Q: The target is an NlpC/P60 family protein from an uncultured Agitococcus species: MIEKYLAKHYEWPPCWQLVADVYVNELGLCVDDYTPKTDSMRDVANAFRLALHDNKHGFAQQESANNYDVVLLGKNKKVTHCGLYYNNGVLHSLRNMVIWQPLAQITDTYGLIEYYRYDRNN

The starting nanobody, numbered sequentially, is: QVQLVQSGGGLVQAGGSLRLSCAASVRLSDIDIMGWYRQAPGKQRELVADITRGGTTNYADSGKGRFTISRDNAKNTVYLQMNRLKPEDTAVYYCHALTEGDDIPAAWGQGTQVTVSS

A: All structures and binding effects here are computed estimates that only experiments could confirm.

Q: What comes of changing the binder's aspartate 32 to tyrosine and glycine 54 to alanine?

A: Asp32, in CDR1, forms a salt bridge with target Lys75, and Gly54, in CDR2, grazes target Asp108. Predicted binding is far weaker. The mutant has no reliable placement, so neither substitution can be singled out.

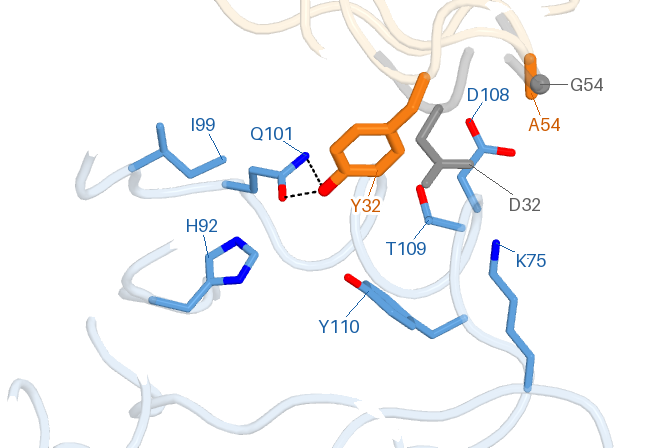
Aspartate 32 to tyrosine and glycine 54 to alanine near target Lys75 and Asp108, with old side chains gray, new ones orange and target residues blue. Only one of the repeated predictions is pictured each time, with dashes for its possible hydrogen bonds; a bond that most other predictions lack is treated as absent in the text.

Q: What about aspartate 32 to asparagine, with arginine 53 to lysine?

A: Both sit near target Lys75, Asp32 as an opposite charge and CDR2's Arg53 as a like one. Predicted binding is about the same, and the starting design stays. Asn32 trades the salt bridge for packing against target Thr109, while Lys53 keeps the like charge, suggesting that the bridge is dispensable.

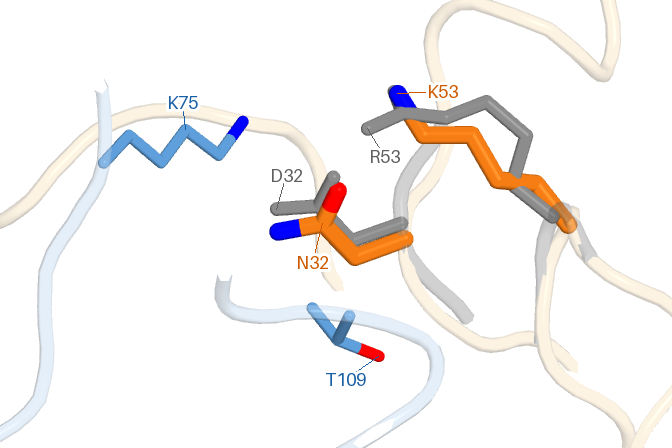
Aspartate 32 to asparagine and arginine 53 to lysine, beside target Lys75 and Thr109.

Q: And threonine 56 to aspartate, with aspartate 103 to threonine?

A: Thr56, in CDR2, lies against Ala104, Gln105 and Asp108 of a target helix, hydrogen bonding to the latter two. Asp103, in CDR3, makes a salt bridge and a backbone hydrogen bond with target Arg95. The modelled interface deteriorates sharply, leaving no trustworthy pose. Repulsion between the new aspartate and target Asp108 is one possible cause.

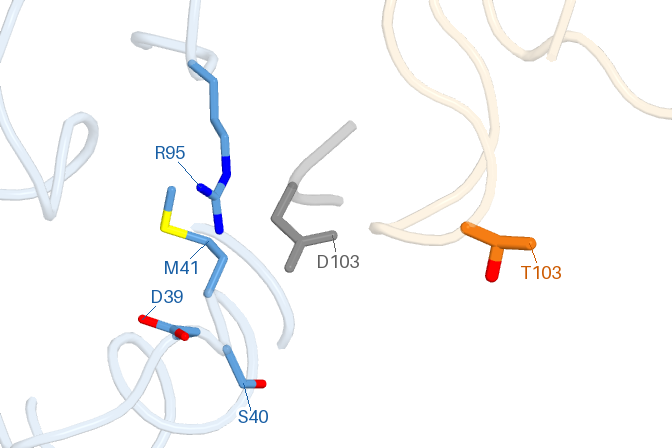
Aspartate 103 to threonine, overlaid on the earlier pose near target Asp39, Met41 and Arg95.

Q: How does glycine 54 to serine fare alongside leucine 98 to methionine?

A: Gly54 just reaches target Asp108, and Leu98, in CDR3, rests on target Leu94. Predicted binding is weaker. Ser54 hydrogen bonds to that aspartate and Met98 adds target Ile99, but the binder's Pro105 and Ala106 lose contacts with target Asn96. Disturbing CDR3 may outweigh the local gains.

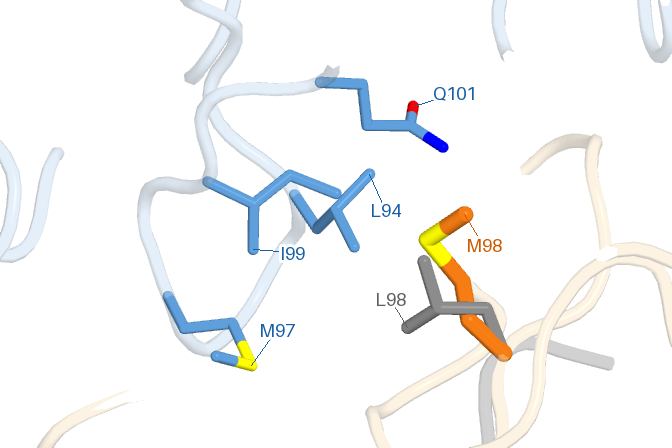
Leucine 98 to methionine, among target Leu94, Met97 and Ile99.

Q: Suppose CDR2 changes threonine 52 to histidine and asparagine 58 to serine?

A: Thr52 touches target Gln105 and hydrogen bonds to target Asp108, while Asn58 meets target Pro102. This mutant's predicted binding is much weaker, and its position is uncertain. A histidine ring may be too bulky against the helix, though the serine could also matter.

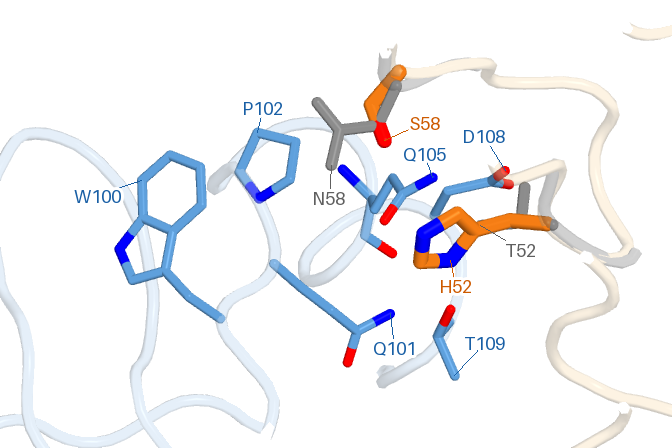
Threonine 52 to histidine and asparagine 58 to serine, overlaid on the earlier pose by target Pro102, Gln105 and Asp108.

Q: What follows from isoleucine 33 to methionine and arginine 53 to tyrosine?

A: Ile33, in CDR1, brushes target Gln101 and Gln105, and Arg53 is close to target Lys75. The modelled interface deteriorates severely. No dependable complex emerges despite the removal of a like charge, and the contacts do not explain why.

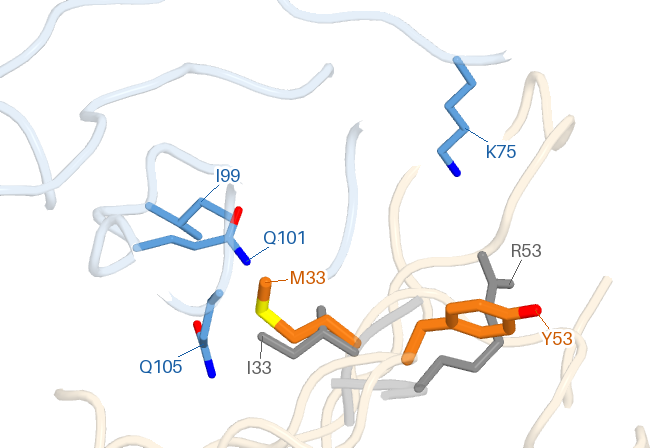
Arginine 53 to tyrosine and isoleucine 33 to methionine, superimposed on the earlier pose near target Lys75, Gln101 and Gln105.

Q: And aspartate 30 to serine, with proline 105 to glycine?

A: Asp30, in CDR1, has no lasting target contact, while Pro105, in CDR3, leans on target Asn96. Predicted binding hardly changes, so the start remains the best design so far. Gly105 only skims the target loop, which suggests the proline's packing contributes little.

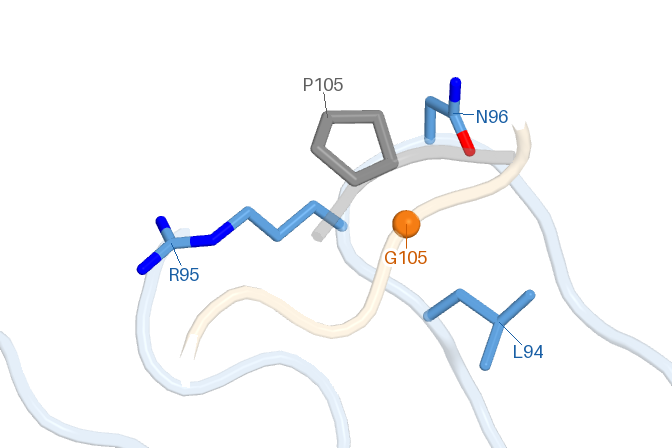
Proline 105 to glycine, beside target Leu94, Arg95 and Asn96.

Q: What about isoleucine 104 to tyrosine and proline 105 to phenylalanine?

A: In CDR3, Ile104 makes no consistent contact, and Pro105 touches target Asn96. Predicted binding is stronger, and both substitutions are carried forward. Tyr104 packs against target Arg95, while Phe105 finds no steady partner. Elsewhere, binder His96 meets target Met97, and binder Asp103 loses its salt bridge. The aromatic pair may reseat the loop, but their contributions cannot be separated.

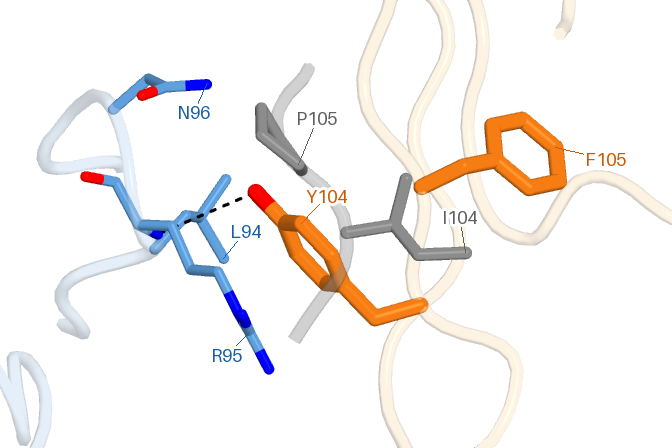
Isoleucine 104 to tyrosine and proline 105 to phenylalanine, by target Leu94, Arg95 and Asn96.

Q: On that design, what do threonine 57 to histidine and asparagine 58 to isoleucine do?

A: In CDR2, Thr57 grazes target Gln105, and Asn58 sits on target Pro102. The result is far weaker predicted binding. His57 stays peripheral and Ile58 adds target Gln105, but the binder shifts, and its His96 and Glu100 lose contacts. This stretch may help set the docking angle.

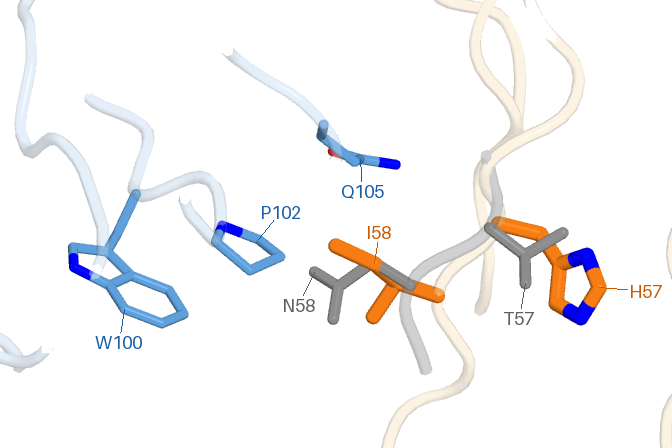
Asparagine 58 to isoleucine and threonine 57 to histidine, near target Trp100, Pro102 and Gln105.

Q: How about aspartate 32 to asparagine, now with alanine 106 to methionine?

A: Asp32 pairs with target Lys75 and touches target Thr109, while Ala106, in CDR3, scarcely reaches target Asn96. The modelled interface improves, making this the best design so far. Met106 spreads over target Leu94, Met97 and Ile99, and its backbone hydrogen bonds to target Asn96. Asn32 keeps its packing, and binder Glu100 takes over the salt bridge. Covering the hydrophobic patch is a plausible reason, though no mutant isolates the methionine.

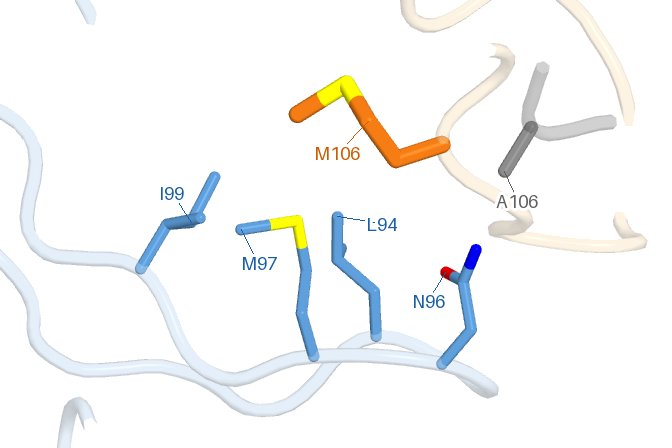
Alanine 106 to methionine, with target Leu94, Asn96, Met97 and Ile99.

Q: What happens with leucine 98 to glycine and phenylalanine 105 to methionine?

A: Leu98 covers target Leu94, and Phe105 by now lies against target Arg95 and Asn96. Predicted binding becomes much weaker, with no convincing placement. Glycine removes a hydrophobic side chain and adds flexibility, which could unsettle CDR3, as could losing the ring.

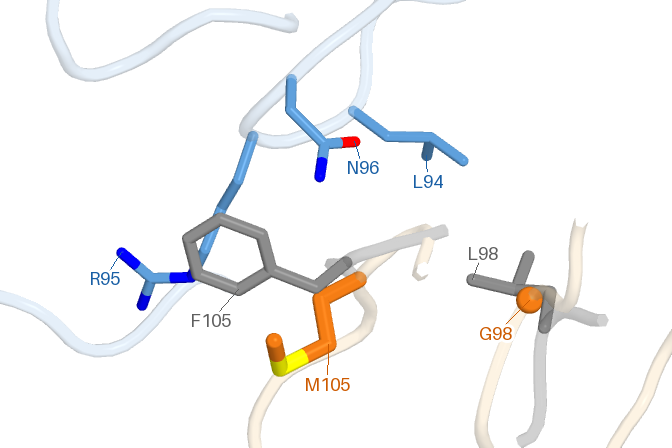
Phenylalanine 105 to methionine and leucine 98 to glycine, near target Leu94, Arg95 and Asn96.

Q: And glycine 55 to tyrosine, with glutamate 100 to glutamine?

A: Gly55, in CDR2, lightly touches target Asp108, and Glu100, in CDR3, bridges to target Lys75. Predicted binding is essentially level, and neither substitution is kept. Both new side chains merely brush those partners, again suggesting that a salt bridge to this lysine is worth little.

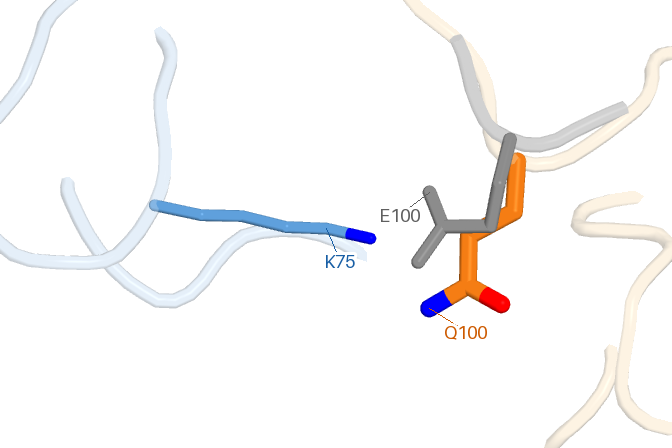
Glutamate 100 to glutamine, beside target Lys75.

Q: What of asparagine 32 to leucine and aspartate 103 to asparagine?

A: Asn32 rests on target Thr109, and the backbone of Asp103 hydrogen bonds to target Arg95. This pair gives stronger predicted binding and joins the best design so far. Leu32 reaches target Tyr110 as well as Thr109. Asn103 keeps the backbone bond, packs against that arginine and hydrogen bonds to the backbone of target Asp39 and Met41. Binder Arg53 and Gly55 also gain hydrogen bonds to the target helix. Either substitution could help: leucine suits an aromatic neighbour, and an amide can donate hydrogen bonds that a carboxylate cannot.

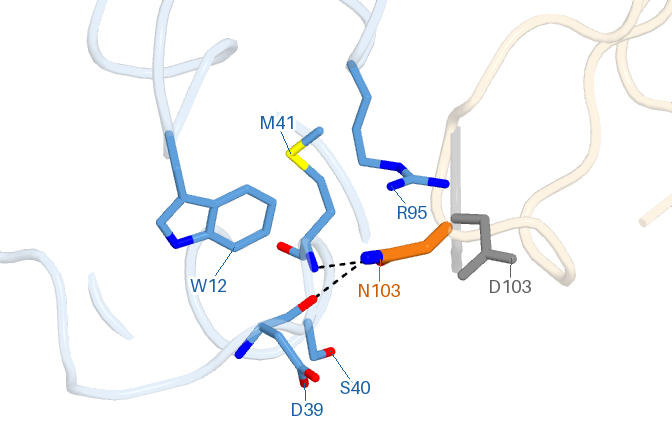
Aspartate 103 to asparagine, among target Asp39, Met41 and Arg95.

Q: Then leucine 32 to glutamine, with asparagine 58 to glutamate?

A: Leu32 contacts target Thr109 and Tyr110, and Asn58 contacts target Pro102. The modelled interface deteriorates. Glu58 still meets the proline, but Gln32 loses the tyrosine, and the new bonds from binder Arg53 and Gly55 disappear. Reduced hydrophobic packing may be responsible, although the added charge cannot be excluded.

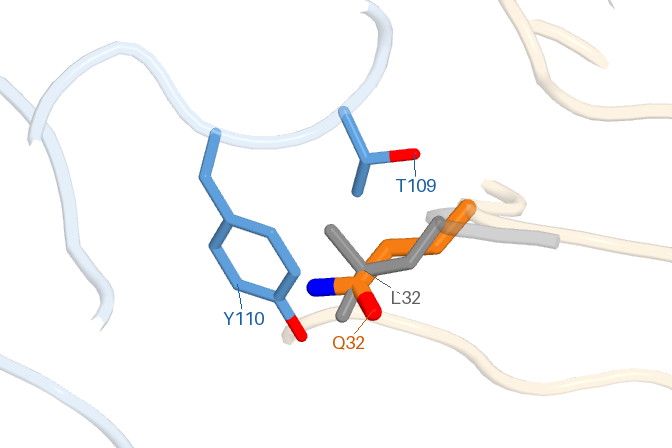
Leucine 32 to glutamine, next to target Thr109 and Tyr110.

Q: How does threonine 52 to serine do with tyrosine 104 to isoleucine?

A: Thr52 engages target Gln105 and Asp108. Tyr104 now nestles against target Met41, Thr80 and His81, hydrogen bonding to that threonine and, backbone to backbone, to target Arg95. Predicted binding comes out weaker. Ser52 preserves its contacts, while Ile104 gains target Leu94 but loses target Thr80. The tyrosine's reach and hydroxyl probably matter, though CDR2 also loosens.

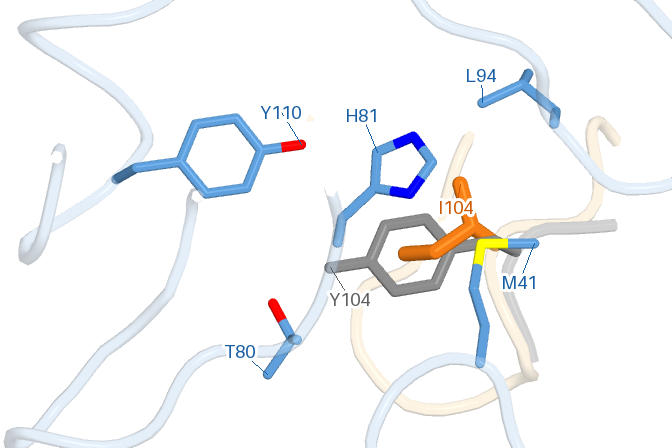
Tyrosine 104 to isoleucine, among target Met41, Thr80, His81 and Leu94.

Q: What if tyrosine 104 to isoleucine comes with methionine 106 to leucine?

A: Tyr104 has those same partners, and Met106 spans target Leu94, Met97 and Ile99. Against the best design so far, the modelled interface deteriorates. Ile104 loses target Thr80 and His81, and Leu106 misses target Ile99. Both retain their backbone bonds, so the shorter side chains may simply fill these surfaces less well.

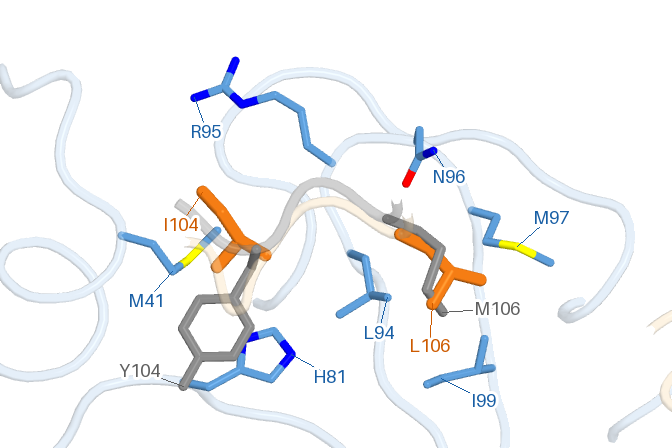
Tyrosine 104 to isoleucine and methionine 106 to leucine, near target Met41, His81, Leu94, Met97 and Ile99.

Q: And glycine 54 to aspartate, with threonine 56 to serine?

A: Gly54 borders target Asp108, while Thr56 packs along the target helix and hydrogen bonds to its Gln105 and Asp108. Predicted binding is far weaker, and the pose is unresolved. Placing an acid beside the target's aspartate may be costly, as may removing threonine's methyl group.

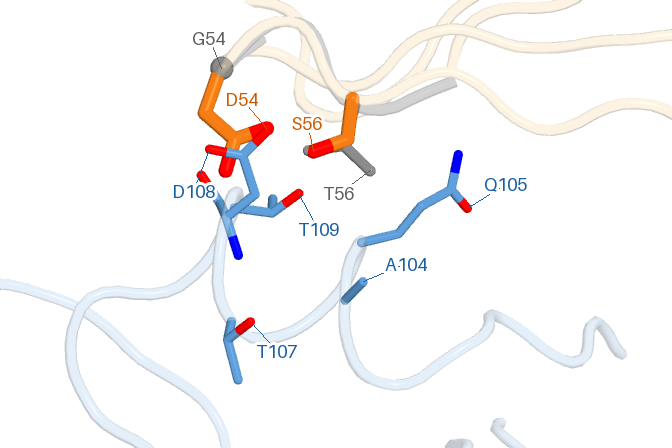
Threonine 56 to serine and glycine 54 to aspartate, overlaid on the earlier pose by target Ala104, Gln105 and Asp108.

Q: What about arginine 53 to serine, with tyrosine 104 to isoleucine?

A: Arg53, still near target Lys75, hydrogen bonds to the backbone of target Thr109. Tyr104 sits against target Met41, Thr80 and His81. The modelled interface deteriorates greatly. Ser53 has no stable contact, Ile104 loses target Thr80, and binder Asp102 and Asn103 give up backbone bonds to target Arg95, with Asp102 pairing with target Arg42 instead. The drop exceeds those of the other Ile104 mutants, suggesting that Arg53 is useful despite its charge.

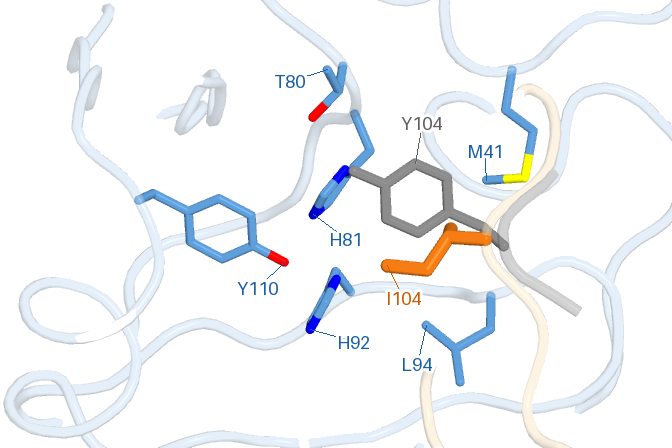
Tyrosine 104 to isoleucine, with target Met41, Thr80, His81 and Leu94.

Q: Which design is best overall?

A: It combines aspartate 32 to leucine, aspartate 103 to asparagine, isoleucine 104 to tyrosine, proline 105 to phenylalanine and alanine 106 to methionine. Its predicted binding is far stronger than the starting design's, and its interface is modelled with confidence. The sequence is: QVQLVQSGGGLVQAGGSLRLSCAASVRLSDILIMGWYRQAPGKQRELVADITRGGTTNYADSGKGRFTISRDNAKNTVYLQMNRLKPEDTAVYYCHALTEGDNYFMAWGQGTQVTVSS

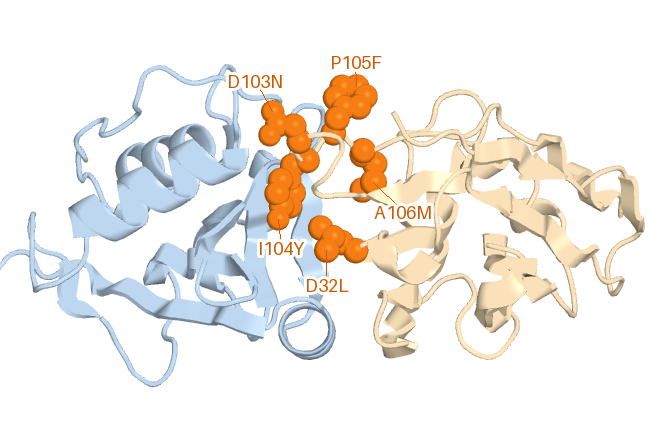
The whole final complex, with the target pale blue, the binder pale orange and side chains that differ from the start as orange spheres.

Q: What does this target want from a binder?

A: The predictions favor a CDR3 that combines packing with hydrogen bonds to the target's backbone. That means an amide at 103 for target Asp39 and Met41, tyrosine at 104 reaching target Thr80 and His81, and phenylalanine at 105 along target Arg95 and Asn96. Leucine at 98 and a long, flexible methionine at 106 cover the target's hydrophobic patch of Leu94, Met97 and Ile99. In CDR1, a hydrophobic residue at 32 suits target Thr109 and Tyr110.

They also favor leaving CDR2 intact against the target helix, particularly Thr52, Arg53, Gly54, Thr56 and Asn58. They disfavor acids near target Asp108 and shorter side chains at binder positions 98, 104 and 106, and give little reward for a salt bridge to target Lys75. Because the substitutions all come in pairs, each single-position preference remains an inference.